An antibody Fv against a DUF7210 domain-containing protein

The starting design was an antibody Fv set against a DUF7210 domain-containing protein from Gammaproteobacteria. Its heavy-chain CDR-H2 and CDR-H3 loops gathered around a target helix and neighboring strand, with light-chain CDR-L3 alongside. All structures and binding outcomes here were computed, and none was measured.

Target sequence: MSIPKKPVPATVEVTLLKEHTHNGQKLQKDAKIKVTASQRKFLIDREIIAANSPEPAKATTTKAKG

Starting design: VH: QVQLQESGPGLVKPSETLSLTCTVSGGSISDDDYGWGWIRQPPGKGLEWIGSIFITGFIFYNPSLKSRVTISVDTSKNQFSLKMNSMTAADTAVYYCARTDLYRDKKKKGSSSDYFQYWGQGTLVTVSS VL: QSALTQPPSVSGAPGQRVAISCTGSSANVEADRLIHWYQQLPRTAPKLLIYGNSRRPSGVPDRFSGSQSGTSASLVITGLQPEDEADYFCQSVDRSTNDIVFGTGTKVTVL

Predicted starting complex, target first:
């Protein structure tokens, strides 16, 4: 039986290619931020981070019943 | 279809704060494919981008304005808002809200650009004593 | 500061062709970036006319066309009609900052 927990989206550390404001804070090129998968896609699409930036780990699942 | 409508005061005194709201209908502000922008146009002049907000939490501001601009969303009301403090006569303009879409050219790597698909009708804000 | 320069005005008689150029002031916003175009009829909001250099949204007549070459983009109106009398703005995104940049605007007059 799994213990119920509030799910928290996985994040990964990525490196900025250019100046970017994150959570109201202005960050410089080469700064590192933690992003979710949807945030990672947003930043890649706009060339704020590199297309080969690390992906967040997928949530582990309990073994399938069937 | 998506429709946007600006609301707020038409007259602001110098040094006071402008507060505008854009109400979105026919679509959801929570759709993470789109962003929500503010653009202004002084009478008889060109368009100036103020800033854009995305539901992912990212906000972009025109660097010449960012020290006095705040853009926010209220997903429960399907609205996004603009606050601009320290208003002067130079800020007299029609203020538009708009939805951004992203164009991607799949054949040219790294080629993408935001554009404004849908616009509100605009609201004139006059800064006068 | 990045800028997109357009001619202040162009004119043509009904049925004629007019072209509007859009030229970037720096490599970050040069027309080899993706250029979008907006039409603003008198006392109305801007309306998307062309996106991604050359694509027309549904409802935009094919007498409007966009192209890009080198550092310049162009909007062409063929078969000019009285209702085309409006202001036209190009728009790009600065490559280094992701700032939205609008062109200086062009008034089209139909003679």
């Amino acid at each position: 039986m799994s213990i119920p927990k509030k799910p928290v989206p996985a994040t990964v550390e990525v490196t900025l290619l250019k100046e970017h404001t994150h959570n109201g804070q202005k960050l410089q090129k080469d700064a590192k931020i933690k992003v979710t998968a949807s945030q990672r896609k947003f930043l890649i699409d706009r060339e704020i981070i590199a297309a080969n930036s690390p992906e967040p780990a997928k949530a582990t699942t309990t073994k399938a019943k069937g | 279809q998506v429709q946007l409508q600006e609301s707020g005061p038409g007259l602001v005194k110098p040094s006071e704060t402008l507060s505008l709201t854009c109400t979105v209908s026919g679509g959801s502000i929570s759709d993470d494919d789109y962003g929500w922008g503010w653009i202004r146009q002084p009478p008889g002049k060109g368009l100036e981008w103020i800033g854009s907000i995305f539901i992912t939490g990212f906000i972009f501001y025109n660097p010449s304005l960012k020290s006095r601009v705040t853009i926010s969303v209220d997903t429960s009301k399907n609205q996004f808002s603009l606050k601009m403090n320290s208003m002067t006569a130079a800020d007299t303009a029609v203020y538009y809200c708009a939805r951004t879409d992203l164009y991607r050219d799949k054949k040219k790597k790294g080629s993408s650009s935001d554009y404004f698909q849908y616009w509100g009708q605009g609201t004139l804000v006059t800064v006068s004593s | 500061q990045s800028a997109l320069t357009q001619p202040p005005s162009v004119s043509g008689a009904p049925g004629q062709r007019v072209a509007i150029s859009c030229t970037g002031s720096s490599a970050n916003v040069e027309a080899d970036r993706l250029i979008h175009w907006y039409q603003q009829l008198p006392r109305t909001a801007p309306k998307l006319l062309i996106y991604g250099n050359s694509r027309r949204p549904s409802g935009v007549p094919d007498r409007f066309s966009g192209s890009q070459s080198g550092t310049s983009a162009s909007l062409v109106i063929t078969g000019l009609q009285p209702e085309d009398e409006a202001d036209y703005f190009c728009q790009s995104v600065d490559r280094s900052t992701n700032d939205i940049v609008f062109g200086t605007g062009t008034k089209v007059t139909v003679l």

Residues are numbered sequentially along each chain, not by an antibody convention. Each mutant was made from, and compared with, the best design so far, called the template.

The first mutant carried heavy-chain Ser112Asn in CDR-H3, where the serine hydrogen-bonded to the backbone of target Asp45. The replacement was expected to enhance affinity, and this became the template. Asparagine kept the same bond. Its longer amide side chain may have reached the backbone more comfortably, but the contacts alone did not explain the gain.

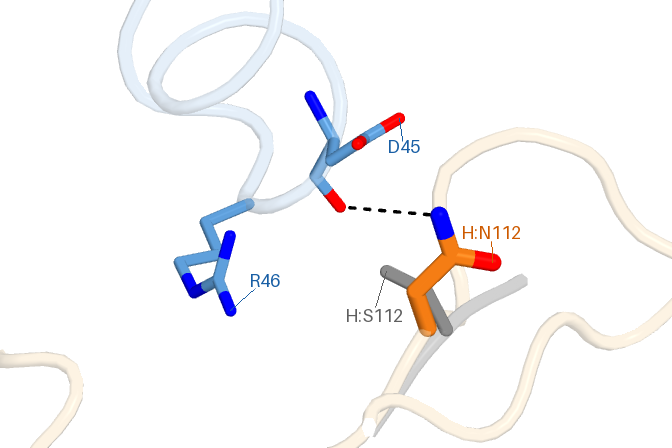
Heavy-chain Ser112Asn beside target Asp45 and Arg46, with the old side chain gray, the new one orange and target residues blue. Only one of the repeated predictions is pictured each time, with dashes for its possible hydrogen bonds; the description keeps to bonds found in a majority of the models.

Heavy-chain Gly110Tyr altered a CDR-H3 residue that only grazed target Glu47. Predicted affinity was essentially unchanged, so the template stayed. The tyrosine found no lasting partner, although neighboring heavy-chain Ser111 gained a hydrogen bond to Glu47. This position apparently had room for a ring but little use for it.

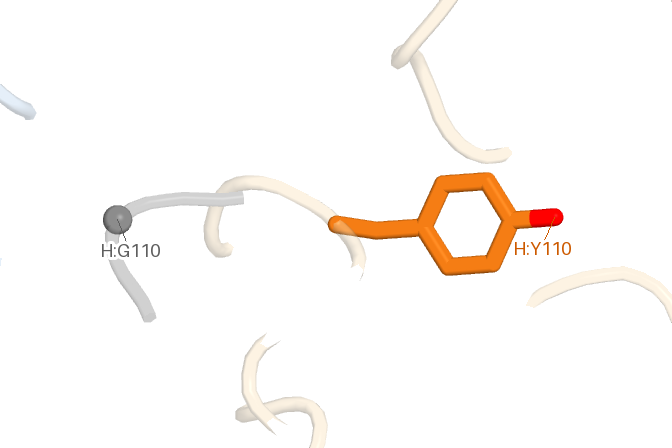
Heavy-chain Gly110Tyr, with the old binder laid onto the new pose and no target residue close enough to draw.

Heavy-chain Thr56Val was paired with light-chain Asn98Ser. The CDR-H2 threonine rested on target Ser38 and made a backbone hydrogen bond to Gln39, while the CDR-L3 asparagine lay against target Ile48. Together they were expected to leave affinity about the same, and neither was kept. Valine preserved the bond and extended its packing to target Gln39 and Phe42, but serine hardly reached Ile48. Elsewhere, heavy-chain Gly110 gained a backbone hydrogen bond to target Glu47, and heavy-chain Phe54 lost its packing on target Arg46. Gains and losses may have canceled.

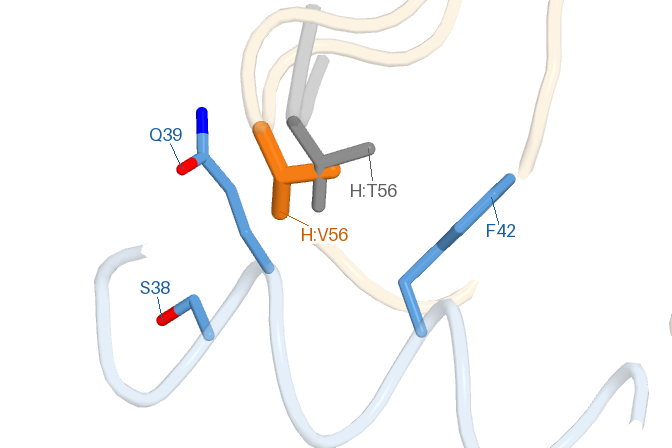
Heavy-chain Thr56Val with target Ser38, Gln39 and Phe42.

Heavy-chain Phe60Asn replaced a CDR-H2 ring that touched target His20, Phe42 and Ile48. This mutant was expected to reduce affinity and was set aside. Asparagine made no stable contact, probably being too short and polar to cover that largely hydrophobic patch.

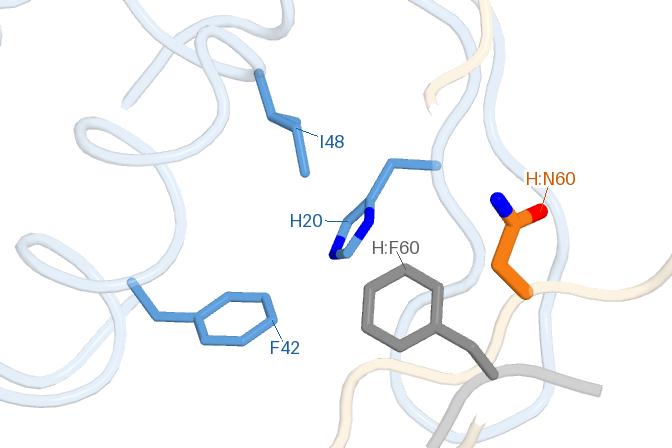
Heavy-chain Phe60Asn with target His20, Phe42 and Ile48.

In CDR-H3, heavy-chain Arg104Asp reversed the charge of a residue that formed a salt bridge with target Asp45 while lying near the like-charged Lys41. A large reduction in affinity was predicted. The aspartate engaged neither residue, and light-chain Asn98 lost its packing on target Ile48. The bridge seemed to be worth more than any relief from repulsion by Lys41.

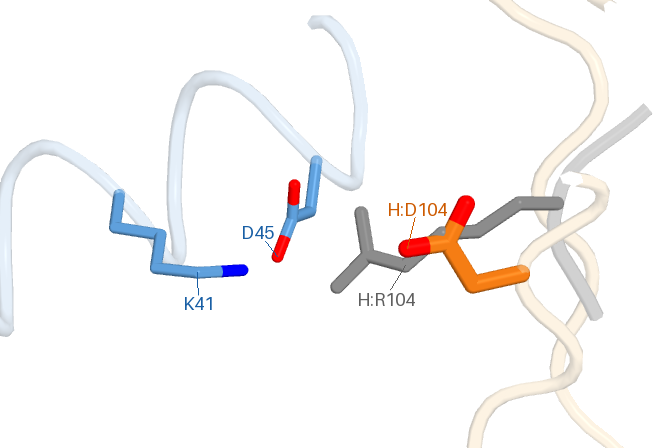
Heavy-chain Arg104Asp with target Lys41 and Asp45.

Heavy-chain Phe54Thr changed the CDR-H2 residue lying across target Phe42 and Arg46. Affinity was expected to fall sharply. The complex could not be modeled with confidence, so no new contacts could be read. A small polar side chain presumably could not substitute for a flat ring against the target's phenylalanine and arginine.

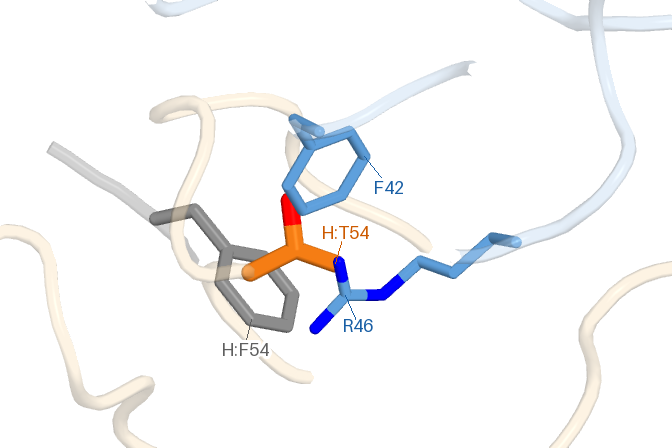
Heavy-chain Phe54Thr laid onto the template's pose, with target Phe42 and Arg46.

Another mutant combined heavy-chain Phe54Ile, at that same contact with target Phe42 and Arg46, and heavy-chain Gly110Pro, at the glancing contact with target Glu47. The pair was expected to reduce affinity greatly. Again no reliable pose emerged. Branched isoleucine may have fitted poorly where the ring had been, or proline may have distorted CDR-H3; their effects could not be separated.

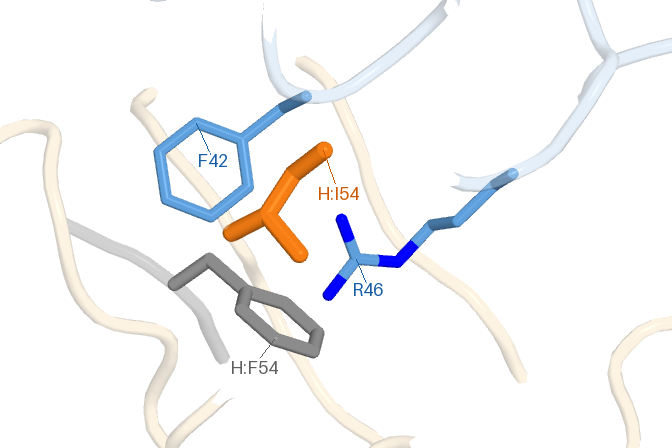
Heavy-chain Phe54Ile with target Phe42 and Arg46.

Heavy-chain Leu102Val shortened a CDR-H3 side chain nestled against target Asp45 and Arg46. Expected affinity dropped steeply. Valine only brushed Arg46, and added contacts between heavy-chain Asn112 and Asp45 did not compensate. Heavy-chain Lys66 also came near the like-charged target Lys26. Leucine's reach probably mattered, since valine is hydrophobic too.

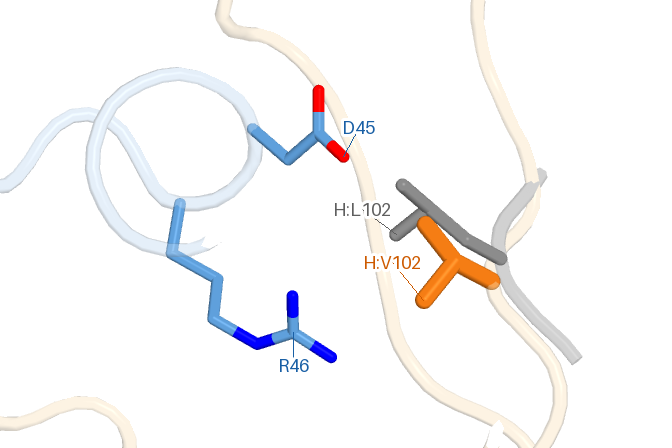
Heavy-chain Leu102Val with target Asp45 and Arg46.

Heavy-chain Phe58Tyr came with heavy-chain Gly110Thr. The CDR-H2 phenylalanine sat among target His20, Gln39, Phe42 and Leu43, whereas the glycine skimmed target Glu47. This combination was expected to enhance affinity and became the template. Tyrosine retained the ring's contacts and added packing and a hydrogen bond with target His22, while Thr110 had no steady partner. Heavy-chain Thr56 exchanged its bond to Gln39 for packing on Phe42. The tyrosine hydroxyl was a plausible source of the gain, though it was not tested alone.

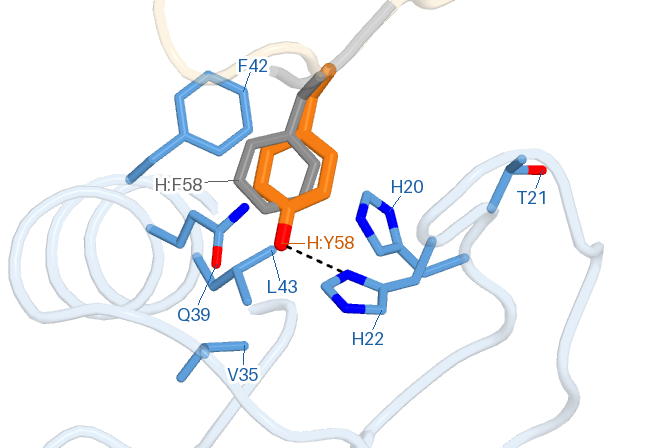
Heavy-chain Phe58Tyr with nearby target residues, including His20, His22, Gln39, Phe42 and Leu43.

Heavy-chain Thr56Val returned, this time with heavy-chain Asp105Ala. The threonine now leaned on target Phe42, and the CDR-H3 aspartate had no regular contact. Enhanced affinity was predicted, and both replacements entered the template. Valine packed against target Ser38 and Phe42 and restored the backbone bond to Gln39; alanine stayed out of contact. A methyl in place of a hydroxyl may have suited Phe42, but the earlier valine mutant had shown no net gain, so the surrounding sequence or Asp105Ala could also have mattered.

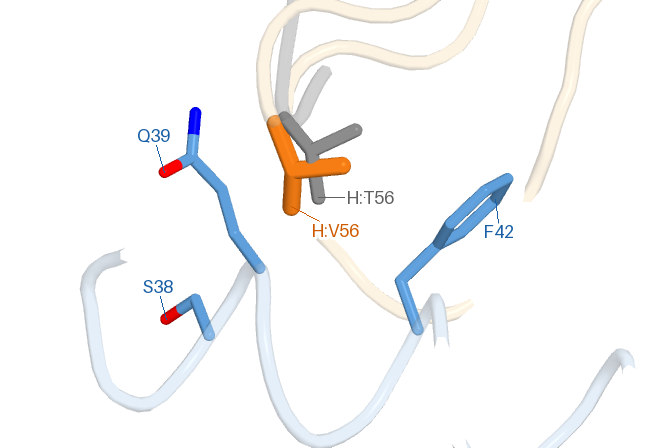
Heavy-chain Thr56Val, in the mutant also carrying Asp105Ala, with target Ser38, Gln39 and Phe42.

Heavy-chain Phe54Tyr and Asn112Leu altered, respectively, the ring on target Phe42 and Arg46 and the hydrogen bond to the target Asp45 backbone. The mutant was expected to have much lower affinity and was discarded. Tyrosine kept the ring contacts, leucine merely lay against Asp45, and light-chain Asn98 lost a hydrogen bond to target Lys18. The missing bonds offered one explanation, but a poorly accommodated tyrosine hydroxyl could not be excluded.

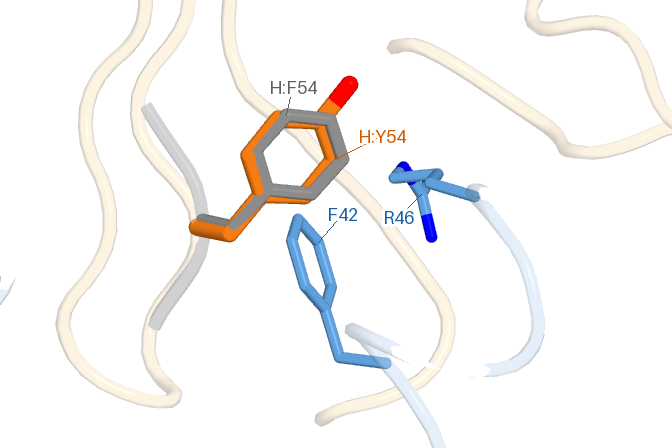
Heavy-chain Phe54Tyr with target Phe42 and Arg46.

Heavy-chain Asp114Ile replaced the CDR-H3 salt-bridge partner of target Arg46. It was expected to reduce affinity severely. Isoleucine touched the arginine but could not balance its charge. Heavy-chain Phe60 also lost contact with target Ile48, and light-chain Arg95 and Asn98 lost their respective links to target Glu47 and Lys18. Despite a new salt bridge between heavy-chain Asp33 and target Lys41, these losses suggested that Asp114 helped position the wider interface.

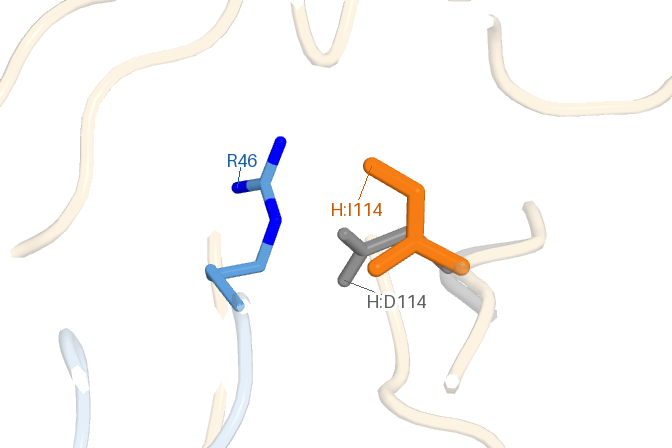
Heavy-chain Asp114Ile with target Arg46.

Heavy-chain Val56Gly removed the side chain of the residue that packed on target Ser38 and Phe42 and made a backbone bond to Gln39. The prediction was for reduced affinity. Only a faint contact with Gln39 remained. Glycine could in principle make the same backbone bond, so a branched side chain probably helped seat the loop.

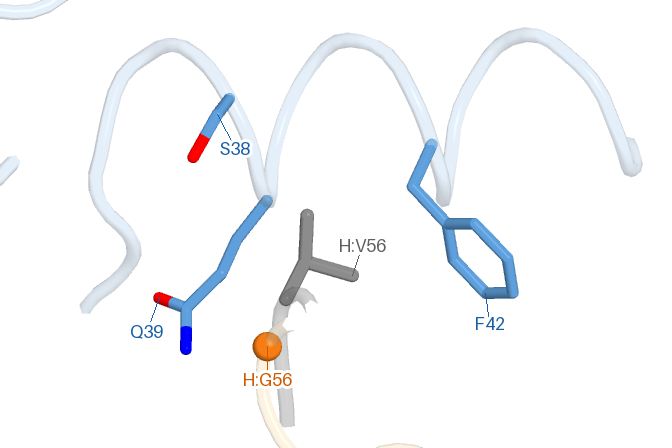
Heavy-chain Val56Gly with target Ser38, Gln39 and Phe42.

Heavy-chain Tyr58Trp enlarged the ring that sat among target His20, His22, Gln39, Phe42 and Leu43 and hydrogen-bonded to His22. This replacement was expected to reduce affinity. Tryptophan kept the packing, reached target Ile33 and bonded to His20 instead, while light-chain Asn98 regained contact with target Ile48. Broader contact was apparently not enough; bulk or the lost His22 bond may have been the cost.

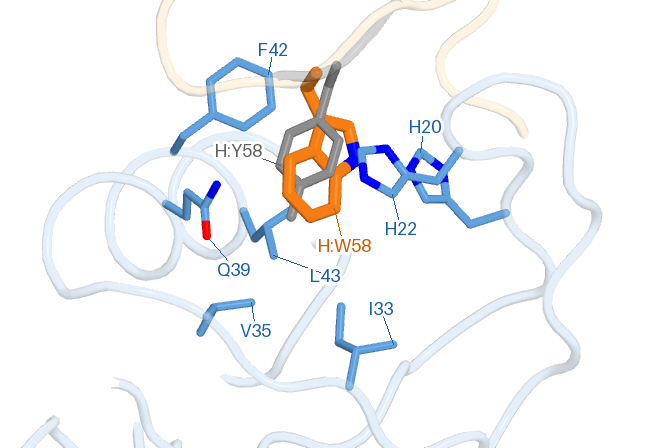
Heavy-chain Tyr58Trp with nearby target residues, including His20, His22, Ile33 and Phe42.

Heavy-chain Asn112Asp was combined with light-chain Arg95Lys. The asparagine bonded to the target Asp45 backbone, while the CDR-L3 arginine made a backbone hydrogen bond to target Lys18 and a salt bridge with Glu47. Together they were expected to cut affinity substantially. Aspartate lost the bond and placed a negative charge beside Asp45. Lysine kept the Lys18 bond but not the bridge, and light-chain Asn98 let go of Lys18. Either replacement could have been responsible.

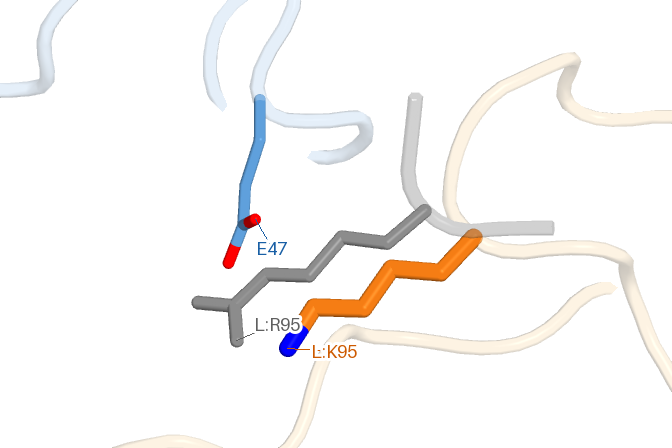
Light-chain Arg95Lys with target Glu47.

The best design overall carried heavy-chain Thr56Val, Phe58Tyr, Asp105Ala, Gly110Thr and Ser112Asn, with the light chain unchanged. Its interface was modeled confidently, and its expected affinity was far above that of the starting design.

Final design: VH: QVQLQESGPGLVKPSETLSLTCTVSGGSISDDDYGWGWIRQPPGKGLEWIGSIFIVGYIFYNPSLKSRVTISVDTSKNQFSLKMNSMTAADTAVYYCARTDLYRAKKKKTSNSDYFQYWGQGTLVTVSS VL: QSALTQPPSVSGAPGQRVAISCTGSSANVEADRLIHWYQQLPRTAPKLLIYGNSRRPSGVPDRFSGSQSGTSASLVITGLQPEDEADYFCQSVDRSTNDIVFGTGTKVTVL

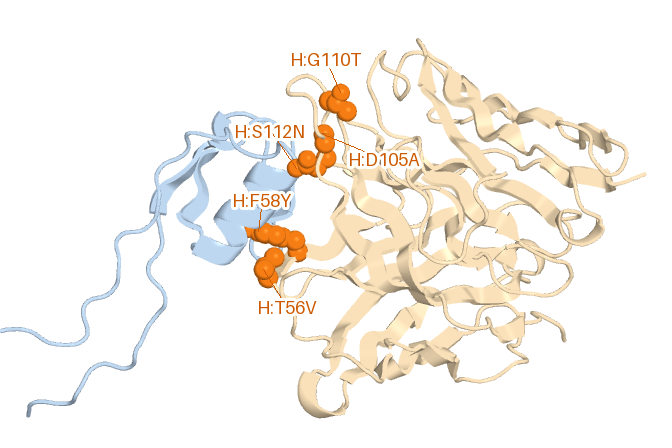
The final complex, with the target pale blue, the binder pale orange and side chains that differ from the start as orange spheres.

The predictions favored a fitted hydrophobic surface around target Phe42: phenylalanine at heavy-chain positions 54 and 60, a small branched residue such as valine at 56, and tyrosine at 58 reaching target His22. Around target Asp45 and Arg46, they favored heavy-chain Leu102 for packing, Arg104 and Asp114 for complementary charge, and Asn112 as a neutral hydrogen-bond donor. Light-chain Arg95 and Asn98 held the edge near target Lys18 and Glu47, though neither was tested alone, and heavy-chain position 110 tolerated tyrosine or threonine. The changes to avoid were shrinking the packing residues, enlarging heavy-chain position 58 to tryptophan, breaking either heavy-chain salt bridge and, probably, placing negative charge beside target Asp45.